Mutational analysis of a minibinder against Mini-ribonuclease 3

The starting design was an 84-residue, three-helix minibinder modelled against Mini-ribonuclease 3 from Negativicutes. Its second helix supplied most of the interface, supported by the other helices and a loop. All structures and changes in binding described here were computed, not measured.

Target sequence: MKFEQYQKMKDHVLTVCSEELAVQDPKLLHPVVLAYIGDAVFSLYVRLRLTPASSHVQVLHELASRMVSAVMQAKAMDALEGDLSDEEEQIARRGRNTKSTVPKSASVREYRQGTAFEALLGYLYLTQQKERLDDIMHRSFLLIQEAMLDERKAKKGK

Starting binder sequence: MSMEEAILLSFKQVLSQMKAVLEDKSLSKEELLFYLTTFFDDLQKLYVAASANPDMTEEGIKEFLENKKEFLYYAEKIEEMYQQ

In silico complex, binder last:
Amino acid sequence: MKFEQYQKMKDHVLTVCSEELAVQDPKLLHPVVLAYIGDAVFSLYVRLRLTPASSHVQVLHELASRMVSAVMQAKAMDALEGDLSDEEEQIARRGRNTKSTVPKSASVREYRQGTAFEALLGYLYLTQQKERLDDIMHRSFLLIQEAMLDERKAKKGK
Amino acid sequence: MSMEEAILLSFKQVLSQMKAVLEDKSLSKEELLFYLTTFFDDLQKLYVAASANPDMTEEGIKEFLENKKEFLYYAEKIEEMYQQ
Repeated sequence: MKFEQYQKMKDHVLTVCSEELAVQDPKLLHPVVLAYIGDAVFSLYVRLRLTPASSHVQVLHELASRMVSAVMQAKAMDALEGDLSDEEEQIARRGRNTKSTVPKSASVREYRQGTAFEALLGYLYLTQQKERLDDIMHRSFLLIQEAMLDERKAKKGK
Repeated sequence: MSMEEAILLSFKQVLSQMKAVLEDKSLSKEELLFYLTTFFDDLQKLYVAASANPDMTEEGIKEFLENKKEFLYYAEKIEEMYQQ
């Protein structure tokens, strides 16, 4: 990574983060915005739970990045199907259908499922469904941990 | 724990990690740049979560903004380490 790439990212972040903290009506938000919020919420949840696992900052960031990947979010979303209310299913479907006319090959399904997962979490967060959100994030975290362990065993020839 | 408490705790954890980076004399320039990039990604996510939380209190907002000032101070110091 080059220092110039870092500076461009830093300038972008400081521009976005210079705005006042303003509350938005979640019922009026586009599913892409819901997914953006859900990404932030789940990333924070994962990082908070990983901090006791290692004193090495790089290890924590690598683990967190793997846990919040589209591949892992798709697995979590798949496990939630059948357990969603009609309202939750509608939000997940809208998130799944809001992106892209030029998908990449086999990863398209995972990307769409990951976006559905994030839109669902963003919706629950903005509508203050704290108990439901916490339940879903907890179950998803545990399922993703299991999936990562299984991938490690499969790569080693298990 | 409330969402406000989780956001502020997570911010404090980021600040603690930044202090650990500042105190580690063994980090390469490549590692420092990786951490700087990661910390600013963290800041953006913290801002998104806080700005989307309708239950943020005046005290929570004040603490968030004070943490942001501390974040920017540490980021400046890590950049100085990178440039030495």

On binder helix 2, Phe40 lay against target Tyr6, Met9, Lys10, Val13 and Leu14, while Val48 met target Tyr36, Ile37 and Ala40. On helix 3, Glu79 formed a hydrogen bond to target Tyr6 and a salt bridge to target Lys10. Each step mutated the binder and was compared with the parent sequence, the best design up to that point.

In step 1, Leu9→Phe + Lys68→Met reduced predicted binding relative to the parent sequence. Phe9, on helix 1, still touched target Leu48. Met68, on helix 3, rested against target Cys17 but could not replace the lysine's hydrogen bond to its backbone. Binder Gln13 also lost its hydrogen bond to target Thr51, so lost polar contacts may account for the decline.

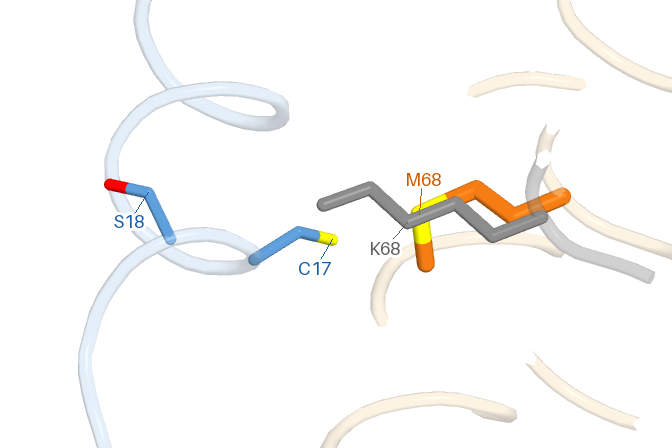
Lys68→Met beside target Cys17 and Ser18, with the old side chain gray, the new one orange and target residues blue. Here and below, any dashes link polar atoms that lie close in one sampled model; only those that persist from model to model count as bonds in the text.

In step 2, the Tyr35→His + Pro54→Thr + Gln83→Ile substitutions sharply reduced predicted affinity. In the parent, Tyr35 on helix 2 had contacted target Val57 and Gln58 and hydrogen-bonded to the latter's backbone. Loop residue Pro54 had met target Gln128, and Gln83 on helix 3 had grazed target Phe3. The variant could not be placed reliably, leaving the cause unresolved.

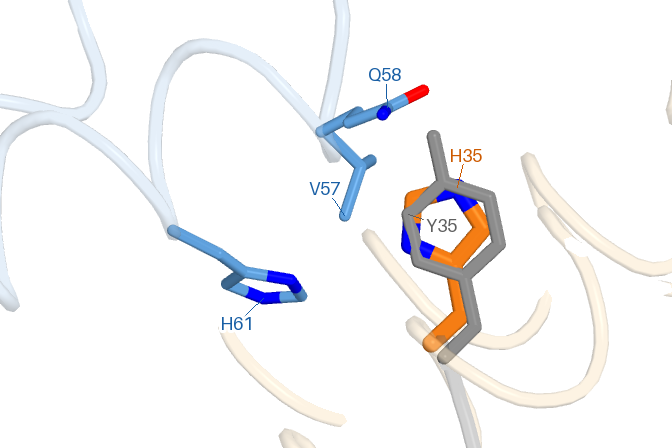
Tyr35→His near target Val57, Gln58 and His61.

Step 3 evaluated Asp42→Gln + Gln44→Glu, both on helix 2, and the prediction was favorable. Gln42 stayed against target Arg47 without the former salt bridge. Glu44 kept the hydrogen bond to target Tyr36 and added one to target His12, plausibly because a carboxylate accepts bonds well from both donors. Binder Tyr47 also gained a hydrogen bond to the backbone of target Glu19. Both mutations were carried forward, their contributions unseparated.

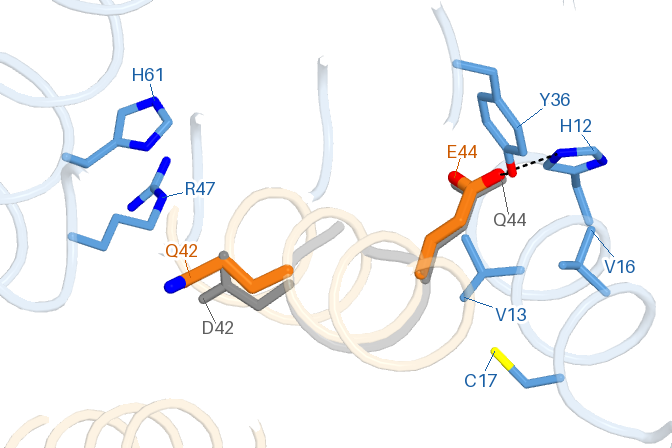
Asp42→Gln + Gln44→Glu with target His12, Val13, Tyr36 and Arg47.

In step 4, the modelled interaction between the target and the Glu44→Leu variant suffered greatly, and no dependable binding arrangement emerged. Leucine cannot make the glutamate's hydrogen bonds to target His12 and Tyr36, which suggested that hydrophobic bulk alone was insufficient here.

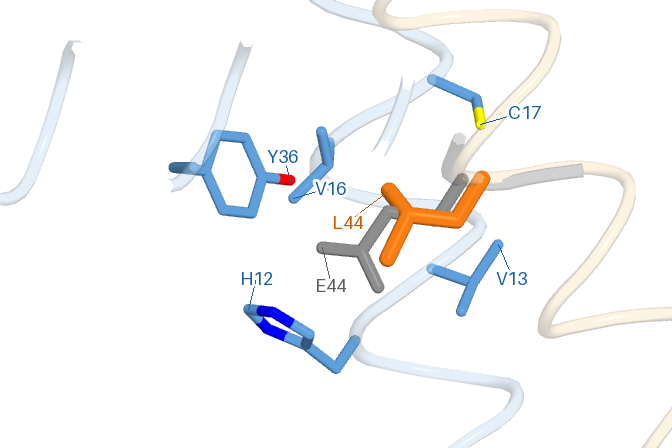
Glu44→Leu near target His12, Val13 and Tyr36.

In step 5, between the parent sequence and the Val14→Thr + Asp41→Ser + Ala49→Leu variant, the better predicted binder was the variant. On helix 2, Leu49 retained the alanine's backbone hydrogen bond to target Tyr125 and extended into a hydrophobic patch of target Ala40, Val41, Leu44 and Tyr125. Before and after, position 14 on helix 1 had no stable target contact, and position 41 on helix 2 only brushed target Met9. All three mutations were kept.

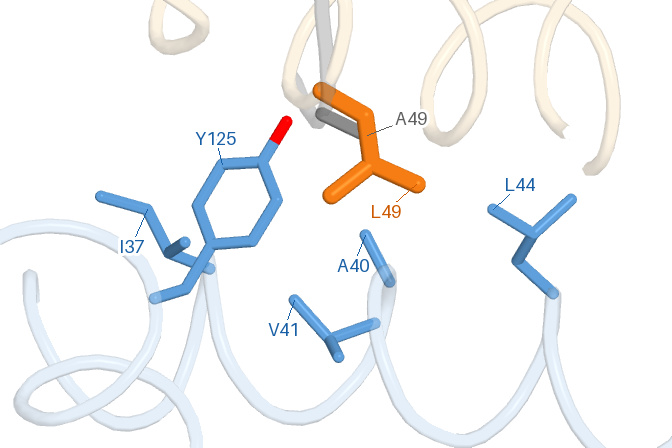
Ala49→Leu among target Ala40, Val41, Leu44 and Tyr125.

In step 6, the effect of Ala6→Val + Tyr35→Leu was to reduce computed binding. Position 6, on helix 1, remained marginal to the interface. Leu35 still met target Val57 and Gln58 but lacked the tyrosine's hydrogen bond to the Gln58 backbone, a possible source of the loss.

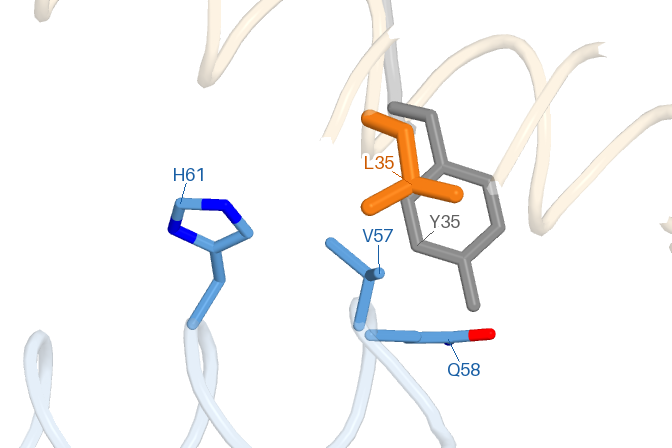
Tyr35→Leu beside target Val57, Gln58 and His61.

In step 7, the Met3→Leu + Ala20→Thr + Glu44→Arg substitutions lowered expected affinity. On helix 1, Leu3 preserved contact with target Tyr125, and Thr20 made fuller contact with target Val57. Arg44 formed a salt bridge with target Asp39 but gave up the hydrogen bonds to target His12 and Tyr36. That exchange may have been costly, consistent with step 4, although it was not tested alone.

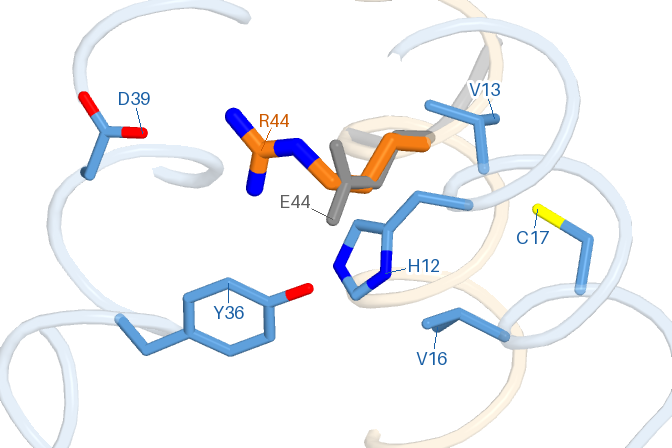
Glu44→Arg with target His12, Tyr36 and Asp39.

Step 8 assessed the reversion Leu49→Ala, and the computed effect on binding was unfavorable. The backbone hydrogen bond survived, but side-chain packing against target Ala40, Val41, Leu44 and Tyr125 disappeared. This isolated Leu49 as a contributor to the gain in step 5, probably through burial of nonpolar surface.

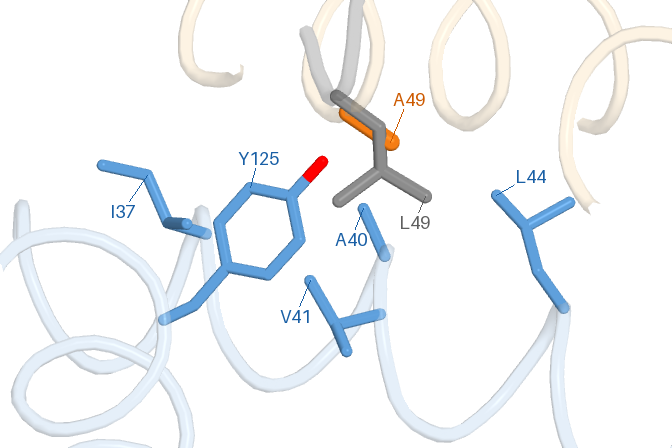
Leu49→Ala among target Ala40, Val41, Leu44 and Tyr125.

In step 9, the predicted interaction with the Ala52→Asn variant was essentially unaffected. At the end of helix 2, alanine had only skimmed target Leu21, Val23, Tyr125 and Leu126. Asparagine reached target Leu126, while binder Ser51 lost contact with target Leu21. A polar amide may have offered little among these nonpolar neighbors, and the parent sequence was retained.

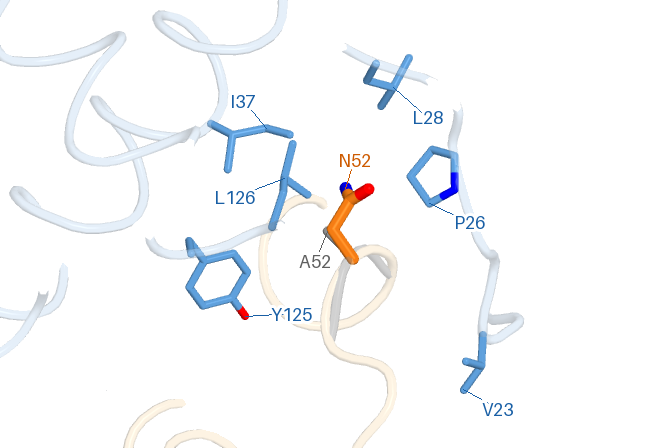
Ala52→Asn near target Val23, Ile37, Tyr125 and Leu126.

In step 10, of the parent sequence and the Phe40→Trp + Leu49→Met variant, the parent was predicted to bind better. Both new side chains kept their predecessors' partners, and Trp40 added a hydrogen bond to target Tyr6. Binder Gln42 lost contact with target Arg47, but the contacts did not clearly explain the result.

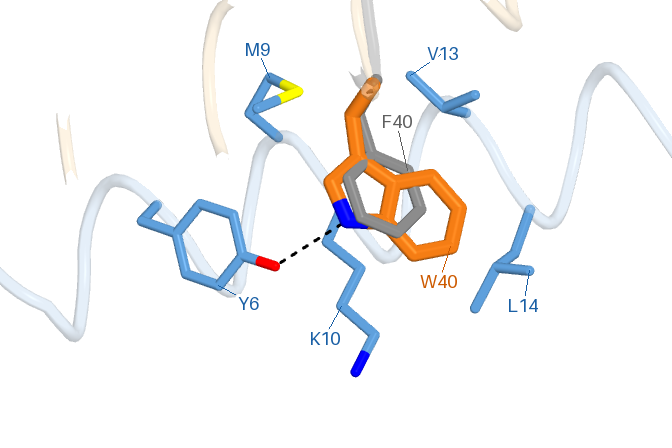
Phe40→Trp against target Tyr6, Met9, Lys10, Val13 and Leu14.

In step 11, Thr37→Ala weakened modelled binding. This helix 2 threonine had touched target Met1 and Met9, whereas the smaller alanine reached only Met1. Binder Tyr47 also lost its contact with target Val16 and its hydrogen bond to target Glu19. These losses apparently outweighed a new hydrogen bond from binder Asp55 to target Gln128.

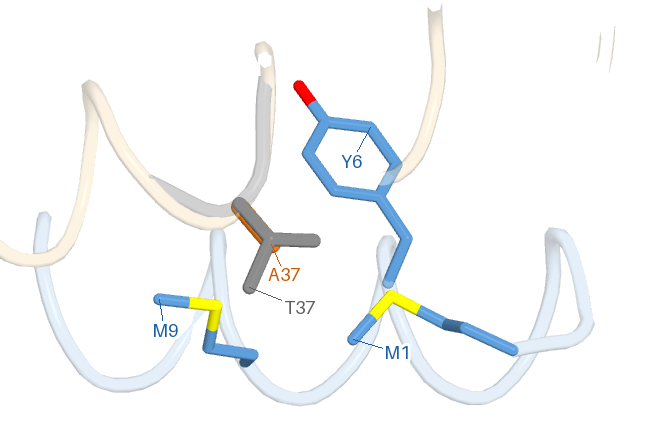
Thr37→Ala beside target Met1, Tyr6 and Met9.

In step 12, the Ile7→Val + Asp55→Gly + Leu72→Phe substitutions reduced predicted affinity. Val7 on helix 1 settled against target Leu44, and Phe72 on helix 3 against target Leu14, which binder Phe40 no longer reached. Gly55 removed the loop's salt bridge to target Lys130. Either loss, or a more flexible loop, could have been responsible.

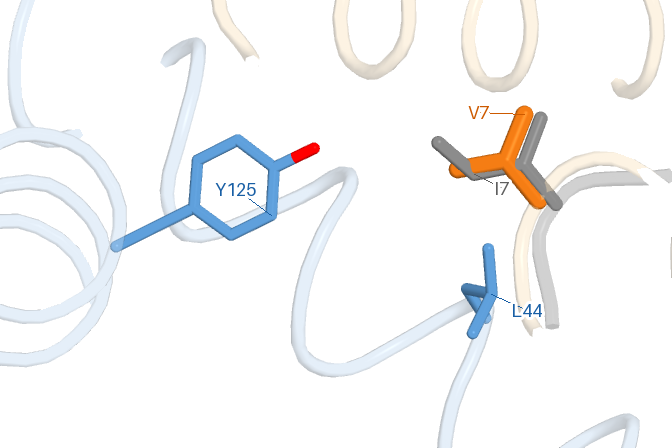
Ile7→Val near target Leu44 and Tyr125.

Step 13 examined Tyr35→Met + Leu49→Asn + Glu79→Asp, and the prediction was strongly unfavorable. No trustworthy model of the complex resulted. The mutations removed the tyrosine hydroxyl, made the residue facing target Val41 and Leu44 polar, and shortened the acid that had reached target Tyr6 and Lys10. Any of these could have contributed.

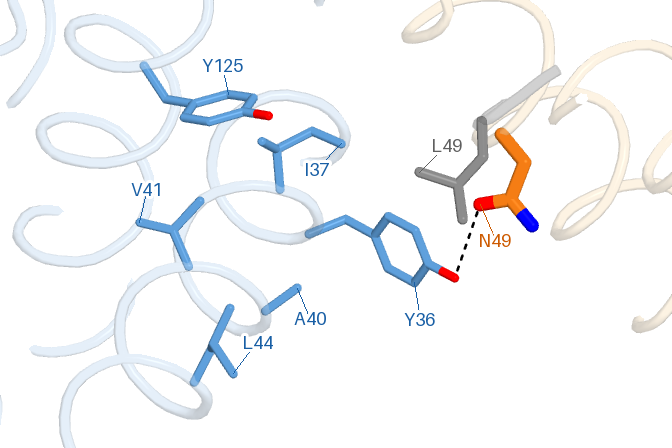
Leu49→Asn with target Ala40, Val41, Leu44 and Tyr125.

In step 14, the computed interaction with the Gln13→Ser + Leu36→Ile + Lys68→Glu variant was about unchanged. Positions 13 and 68 made only glancing contact in both parent and variant, which may explain why even a charge reversal was tolerated. On helix 2, Ile36 met target Tyr6 as leucine had. The mutations were not adopted.

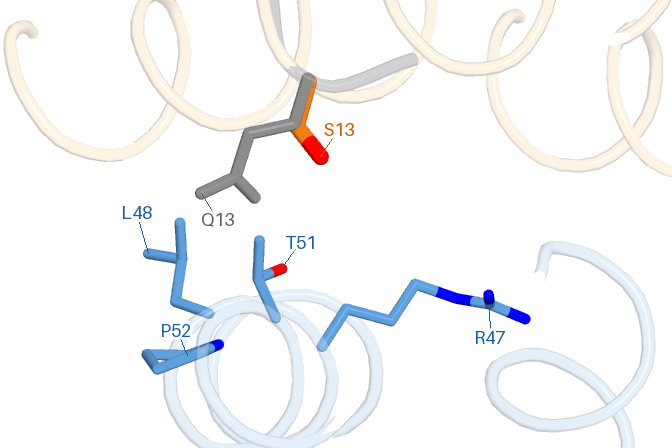
Gln13→Ser near target Arg47, Leu48 and Thr51.

In step 15, between the parent sequence and the Ala52→Leu variant, the stronger predicted binder was the variant. Where alanine had made only fleeting contacts, leucine nestled against target Leu21, Ile37 and Leu126, and binder Tyr47 gained contact with target Leu21. Because the similarly sized asparagine had been neutral, the benefit probably required nonpolar character as well as reach. The mutation was kept.

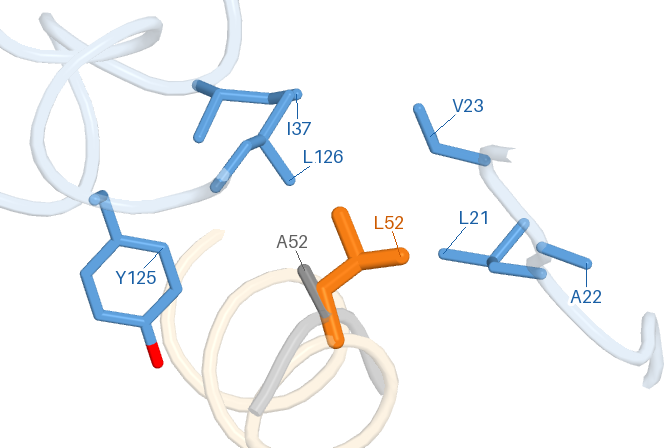
Ala52→Leu among target Leu21, Ile37 and Leu126.

The best design overall carried Val14→Thr + Asp41→Ser + Asp42→Gln + Gln44→Glu + Ala49→Leu + Ala52→Leu and was predicted to bind far better than the starting design.

Final binder sequence: MSMEEAILLSFKQTLSQMKAVLEDKSLSKEELLFYLTTFFSQLEKLYVLASLNPDMTEEGIKEFLENKKEFLYYAEKIEEMYQQ

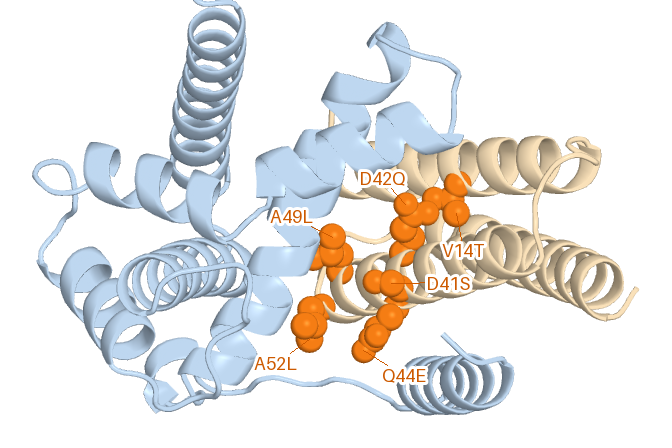
The final complex, with the target pale blue, the binder pale orange and side chains that differ from the start as orange spheres.

For this target, the predictions favored an interface carried by binder helix 2, with leucines at 49 and 52 filling hydrophobic patches, Glu44 accepting hydrogen bonds from target His12 and Tyr36, and Thr37 reaching target Met9. Evidence for keeping binder Tyr35, Phe40 and the salt-bridging Asp55 and Glu79 was weaker, coming only from combined mutations. The predictions argued against shrinking position 37 or 49 to alanine and, most strongly among the single mutations, against replacing the hydrogen-bonding glutamate at 44 with nonpolar leucine.